The target is the twitching motility protein PilT from Eubacteriales.

Target sequence: MVKLITGGKGTGKTKKMIDMANQLANNGKGNVVFLDDDNRHMYDLKHTIRFISLHEYPVNDEKSFLGFLCGVLAADHDIEVIFIDGLLKIANIAMDNVSEIIDQIETLSQNHTIDLVVSLHCEPVNLPQKLKEYMVV

Starting binder sequence: SYSREELAELREKEREEVAEVLEEVRGKGDLEEMIERQKKRLVERGITSEEEFDEAVRAARDDLAEFEDYSDDQLLAVIAFIVVYFNQ

The two are predicted to dock like this:
Amino acid sequence: MVKLITGGKGTGKTKKMIDMANQLANNGKGNVVFLDDDNRHMYDLKHTIRFISLHEYPVNDEKSFLGFLCGVLAADHDIEVIFIDGLLKIANIAMDNVSEIIDQIETLSQNHTIDLVVSLHCEPVNLPQKLKEYMVV
Amino acid sequence: SYSREELAELREKEREEVAEVLEEVRGKGDLEEMIERQKKRLVERGITSEEEFDEAVRAARDDLAEFEDYSDDQLLAVIAFIVVYFNQ
């Protein structure tokens, strides 16, 4: 299931993501993966969480990001949850195009029976209506 | 648990490994030739088997086939991660 964490700058989205990831690493039954383009956050994650810095990979648009995500899932069959911090920035997409990528990520979530926790730098009121069903408080 | 210095060293090593893999994957030739080259390298090093590597590539391609119009760039990203994952 896709779960969205939304909010503007300074609303604590990344801290919430890190706290959730660390809690699952303590109590989870599978592997936790954390995708980010900012290495500063790796120091706040438990060492059992696989931190992936996308800066080093050839990910520069939504199609290459989707391919990358398929590679992560193909390489590790024991993943329980993937955290994606800052999807719009990582995938280099405009907010207008976010619904399509979220639908594609939901397809992967269902096919692999995993949760995907995704943060978006967006005020909740500006989130497309069809995506509001994925929101986490 | 790891110290901040130990974690930084692990991430630096990972960055270097990713850069090396990406240089190999961006080499000349078609995508299938690059996939076979990386498979042979990992198998010769004893890191994985042909079956395990082929299954990872097939699983990623099956996922991509559910989406219209995927490209060689998408597959390049897939192969780069799979190769790095097996090198860890």

All structures and changes in binding described here are computed predictions rather than measurements.

## Variant 1: F67L/Q88F

Change: F67L/Q88F. Predicted effect on the binder's hold on the target: neither tighter nor looser. On binder helix 3, F67 lies against target L66, Q104, T107 and L108; leucine keeps only Q104 and L108. At the binder's C-terminus, F88 gives up the hydrogen bond that glutamine makes to target R50. These losses carry no evident cost, and the starting design remains the running best.

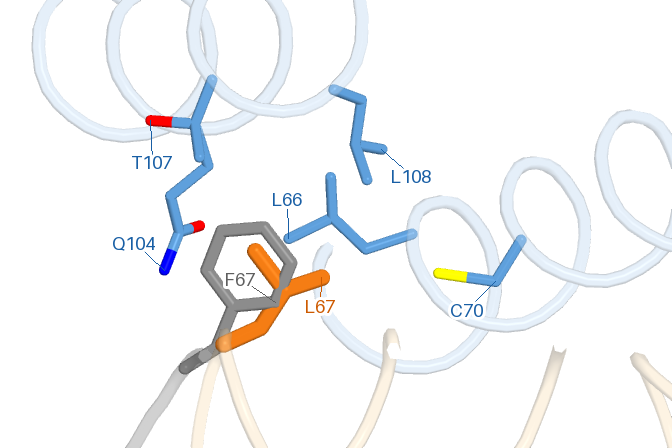
F67L beside target L66, Q104, T107 and L108, with the old side chain in gray, the new one in orange and target residues in blue. In every panel, a dashed line is a polar contact in that particular model; a bond that most other predictions lack is treated as absent in the text.

## Variant 2: R11K

Consider R11K. Relative to the running best, predicted affinity is neither raised nor lowered. Arginine and lysine at this helix 1 position both rest against target M42 and F51, and lysine adds a hydrogen bond to the F51 backbone. Either long, positive side chain seems to serve. The binder keeps R11.

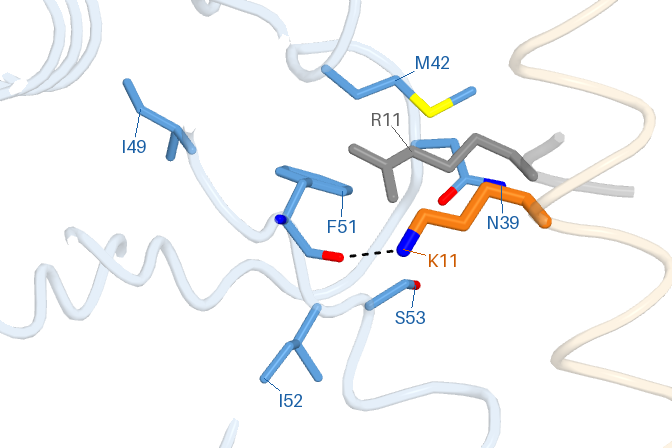
R11K near target M42, I49 and F51.

## Variant 3: A77Y/F81L

In models of the complex, A77Y/F81L binds less favorably than the running best. On binder helix 4, F81 covers a hydrophobic patch formed by target I52, Y57, F68, G71, V72 and A75. Leucine no longer reaches I52, V72 or A75, while binder position 77 trades target F68 for P58. Poorer filling of the patch is a plausible cause, though the bulky Y77 may contribute. Neither mutation is kept.

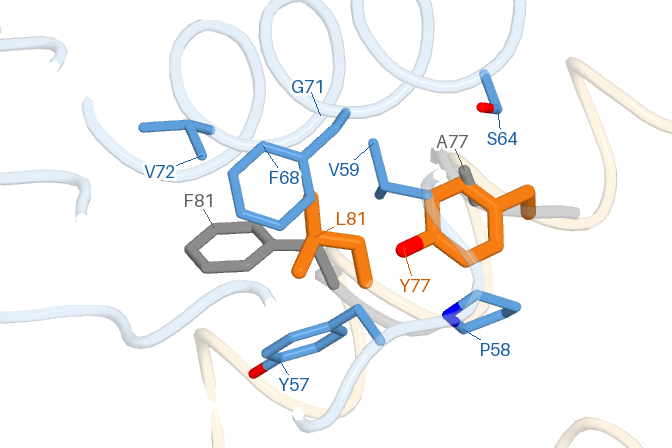
A77Y and F81L with target Y57, P58, F68, G71 and V72.

## Variant 4: R4N/L76F

The modelled complex with the binder bearing R4N/L76F is likely no different in strength from that with the running best. On helix 1, R4 leans on target Y43, which the shorter asparagine only grazes. On helix 4, L76 is marginally in touch with target P58, and phenylalanine finds no lasting partner. The pair is not carried forward.

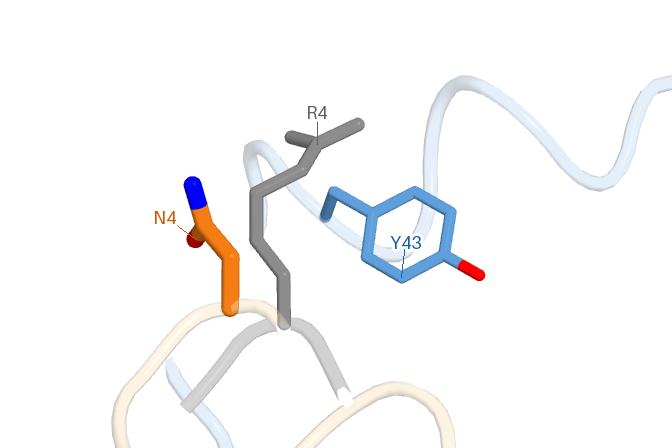
R4N next to target Y43.

## Variant 5: E14M/Y85V

Bearing E14M/Y85V, the binder is predicted to bind less strongly. Y85, on helix 4, lies against target R50, A75 and D76 and hydrogen-bonds to the A75 backbone. Valine, short and without a hydroxyl, retains only nonpolar contact with A75. On helix 1, E14M loses a faint contact with target F51. The tyrosine looks like the greater loss, although it is not tested alone. Both mutations are dropped.

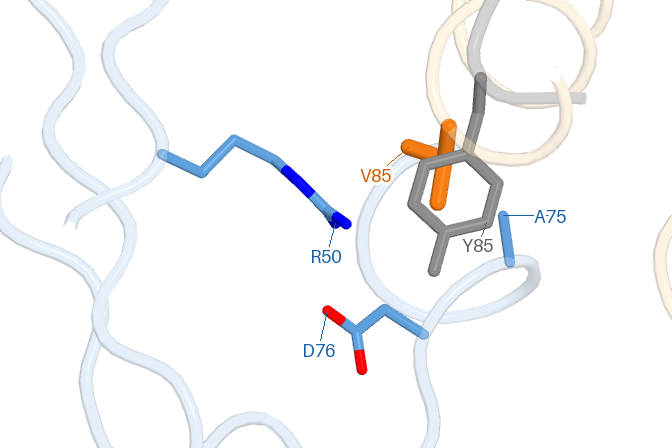
Y85V beside target R50, A75 and D76.

## Variant 6: Q74A/A77M

Change: Q74A/A77M. Predicted effect on the binder's hold: tighter. Both positions are on helix 4. Q74 hydrogen-bonds to the backbone of target K63, whereas alanine merely skims K63, S64 and G67. Binder A77 meets target F68, and methionine extends this contact to P58, V59 and S64. The gain could come from removing the glutamine or from the added hydrophobic contact; this variant cannot tell them apart. It becomes the running best.

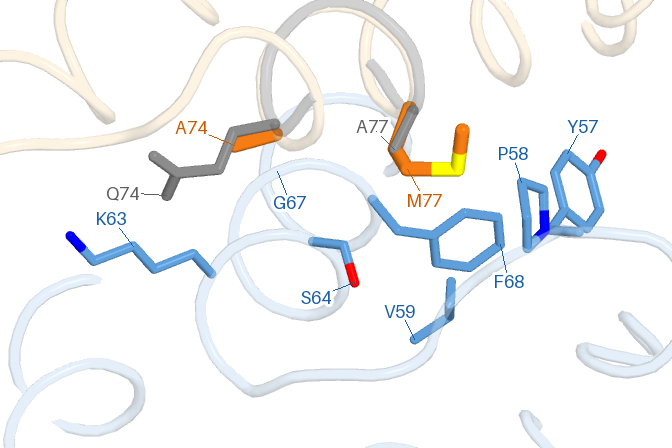
Q74A and A77M with target P58, V59, K63, S64 and F68.

## Variant 7: D63L

Consider D63L. Computed affinity is lowered relative to the running best. On binder helix 3, D63 sits against target C70, L108 and H112 and hydrogen-bonds to the histidine. Leucine reaches target L73 and A74 but loses L108 and the hydrogen bond. Added hydrophobic contact apparently cannot replace the pairing of a carboxylate with H112, so D63 stays.

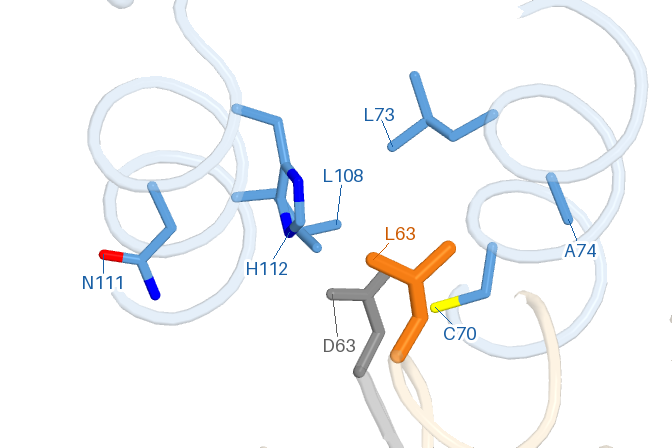
D63L among target C70, L73, A74 and H112.

## Variant 8: D63N

In the modelled complex, D63N binds less favorably than the running best. Asparagine is close to aspartate in size, still hydrogen-bonds to target H112 and adds a bond to the C70 backbone, though it loses L108. Hydrogen bonding alone therefore seems insufficient. Leucine and asparagine both remove the negative charge, and both cost binder A60 its contact with target C70, so charge or local fit may be what matters. D63 is retained.

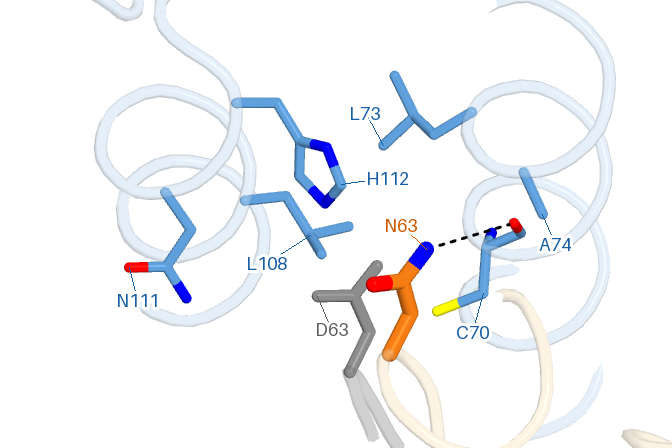
D63N with target C70, L108 and H112.

## Variant 9: E68Y/A74W

With E68Y/A74W, the predicted complex is likely looser than with the running best. In the loop after binder helix 3, E68 hardly reaches target K63; tyrosine settles against K63 and L66 and hydrogen-bonds to E62. Tryptophan at binder position 74 loses alanine's light contacts and forms no stable ones, and the backbone hydrogen bond from binder D69 to target K63 disappears. The added bulk may unsettle this region, but neither mutation can be singled out. Both are discarded.

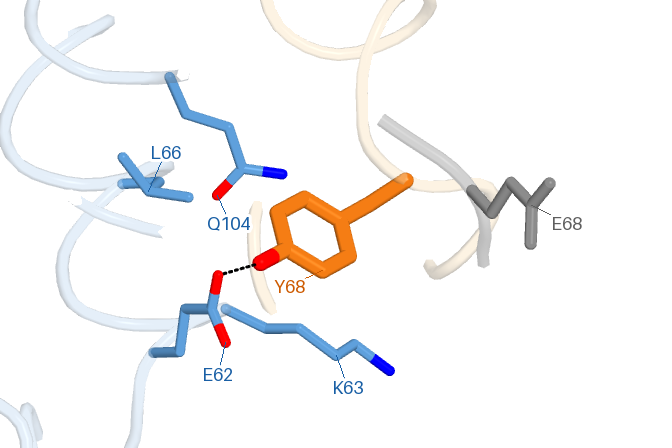
E68Y near target E62, K63 and L66, with the old binder superimposed on the new pose.

## Variant 10: F81W

Bearing F81W, the binder is expected to bind with about unchanged strength. Tryptophan preserves the contacts with target I52, Y57, F68 and G71 but not those with V72 and A75. The hydrophobic patch appears to accept a larger aromatic ring without rewarding it. The running best is unchanged.

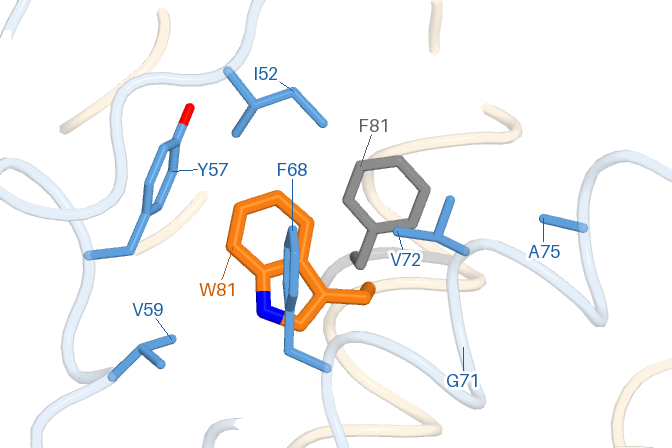
F81W against target I52, Y57, F68 and G71.

## Variant 11: I82N

Change: I82N. Predicted effect on the binder's hold: looser. On helix 4, I82 only brushes target G71 and A74, and asparagine is similarly peripheral, near G71 and A75. These contacts do not explain the result. A polar residue with low helix propensity might disturb the binder's own packing. I82 stays.

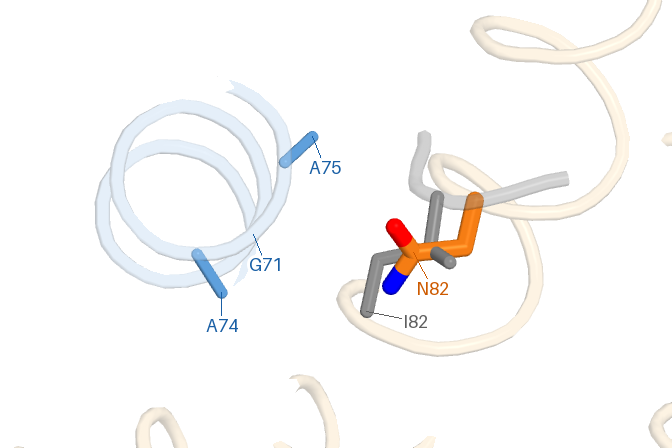
I82N near target G71, A74 and A75.

## Variant 12: M77A

Consider M77A. Relative to the running best, predicted affinity is greatly raised. Alanine keeps target S64 and F68 while releasing P58 and V59. On binder helix 1, R4 gains a salt bridge to target D44, and A8 meets target Y43. A small residue at 77 may let the whole binder seat better.

This variant becomes the running best. It restores the original A77 and differs from the start only by Q74A, so the gain in variant 6 can now be traced to Q74A, despite methionine's broader contacts.

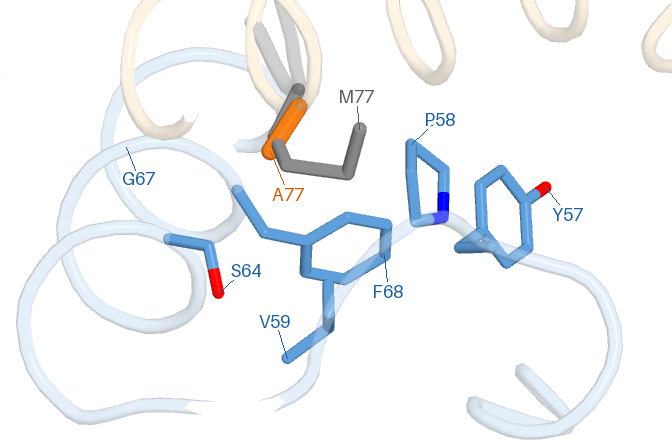
M77A with target P58, V59, S64 and F68.

## Variant 13: F67I/F81Y

In models of the complex, F67I/F81Y binds more favorably than the running best. Binder I67 keeps phenylalanine's contacts with target L66, Q104, T107 and L108, and its backbone gains a hydrogen bond to Q104. Binder Y81 covers the same patch as F81. Nearby, binder D69 and S71 now rest against target K63, though D69 loses its backbone hydrogen bond. A subtle improvement in fit is plausible, with the credit belonging to the pair. Both mutations are carried forward.

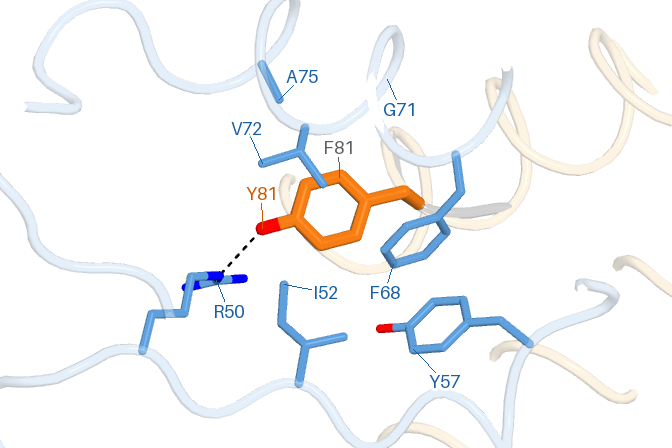
F81Y against target I52, Y57, F68, G71, V72 and A75.

## Variant 14: E12Y/A74D

With E12Y/A74D, the modelled complex is likely far looser than with the running best. Where binder A74 makes only light contact, aspartate presses against target K63 and S64 and hydrogen-bonds to the S64 backbone, but it also brings a negative charge close to target D61. On helix 1, E12Y loses a marginal contact with target M42. Repulsion and crowding at 74 are reasonable suspects, though not isolated here. Neither mutation is kept.

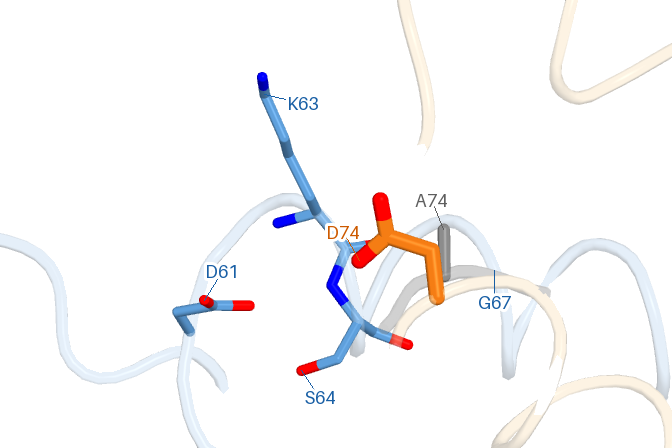
A74D near target D61, K63 and S64.

## Variant 15: L22K/I67Y

Bearing L22K/I67Y, the binder is predicted to bind much less strongly. On helix 1, L22 lies against target E56 and Y57, whereas lysine scarcely meets E56 despite their opposite charges. Binder Y67 retains target L66 and Q104 and hydrogen-bonds to the Q104 backbone, but loses T107 and L108. Both sites give up nonpolar contact, and either could account for the drop. The running best stands.

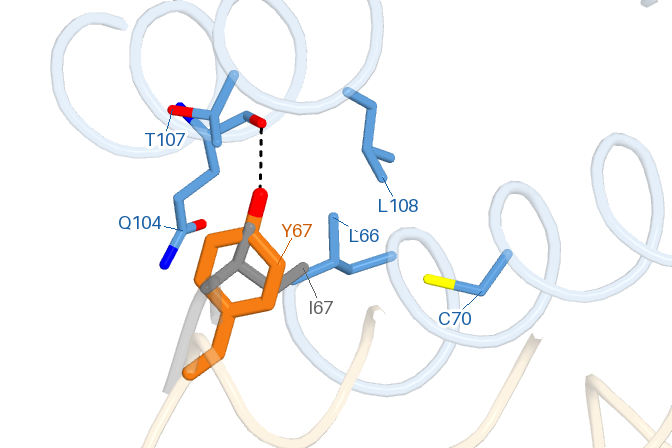
I67Y beside target L66, Q104, T107 and L108.

## Variant 16: L64M

Change: L64M. Predicted effect on the binder's hold: looser. On helix 3, L64 touches target C70; methionine keeps that contact and adds G67. The contacts offer no explanation, although methionine's more flexible side chain may cost more to hold in place. L64 is retained.

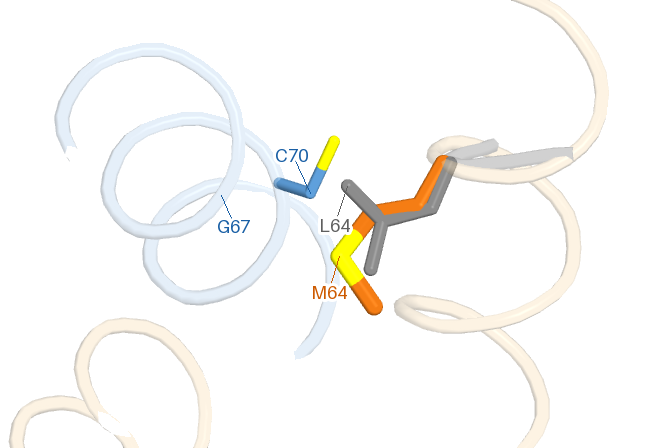
L64M next to target G67 and C70.

## Variant 17: R4W/D63L

Consider R4W/D63L. Computed affinity is greatly lowered relative to the running best. Tryptophan at binder position 4 exchanges the salt bridge to target D44 for contact with Y43. Binder L63 again reaches target L73 and A74 at the expense of L108 and the H112 hydrogen bond. D63L is already unfavorable alone in variant 7, and losing the salt bridge may add to the penalty. Both mutations are dropped.

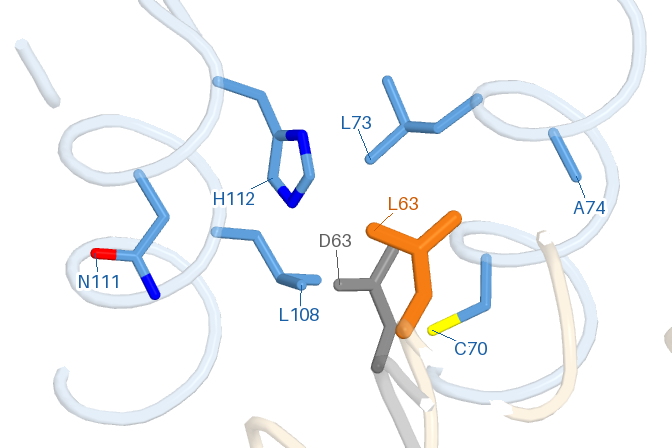
D63L with target C70, L73, A74, L108 and H112.

## What the target wants from a binder

The best design overall is variant 13, which carries F67I/Q74A/F81Y and is predicted to bind far more strongly than the start.

Final binder sequence: SYSREELAELREKEREEVAEVLEEVRGKGDLEEMIERQKKRLVERGITSEEEFDEAVRAARDDLAEIEDYSDDALLAVIAYIVVYFNQ

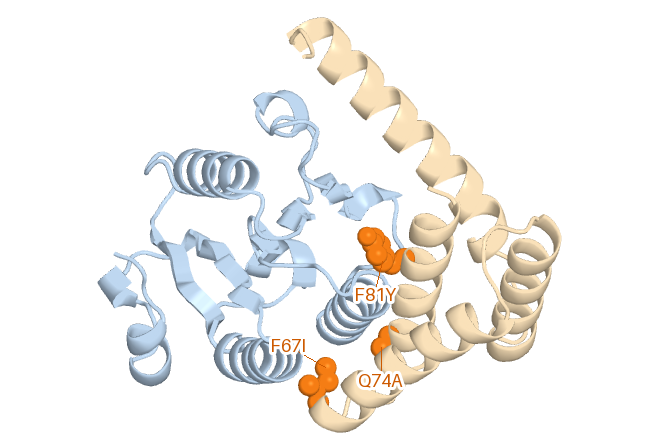
The final complex, with the target in pale blue, the binder in pale orange and the side chains changed by F67I/Q74A/F81Y as orange spheres.

On binder helix 4, the predictions favor an aromatic residue at 81, over the hydrophobic patch around target Y57 and F68, and tyrosine at 85, beside target R50 and A75. They favor alanine at 74 and 77, facing the target helix that carries K63, S64 and F68, and isoleucine over asparagine at 82.

On helix 3, they favor aspartate at 63, paired with target H112, and leucine at 64, against target C70. Position 67 suits a nonpolar side chain among target L66, Q104, T107 and L108, with isoleucine faring best in combination with Y81.

On helix 1, the favored design pairs R4 with target D44, places a long positive residue at 11 against target M42, and rests L22 on target E56 and Y57. The evidence for binder positions 4, 22, 67 and 85 comes only from paired mutations and is less certain.

The predictions argue against bulk at binder positions 74 and 77, added negative charge near target D61, and neutral replacements for binder D63. On this surface, a side chain that reaches more of the target does not necessarily improve predicted binding.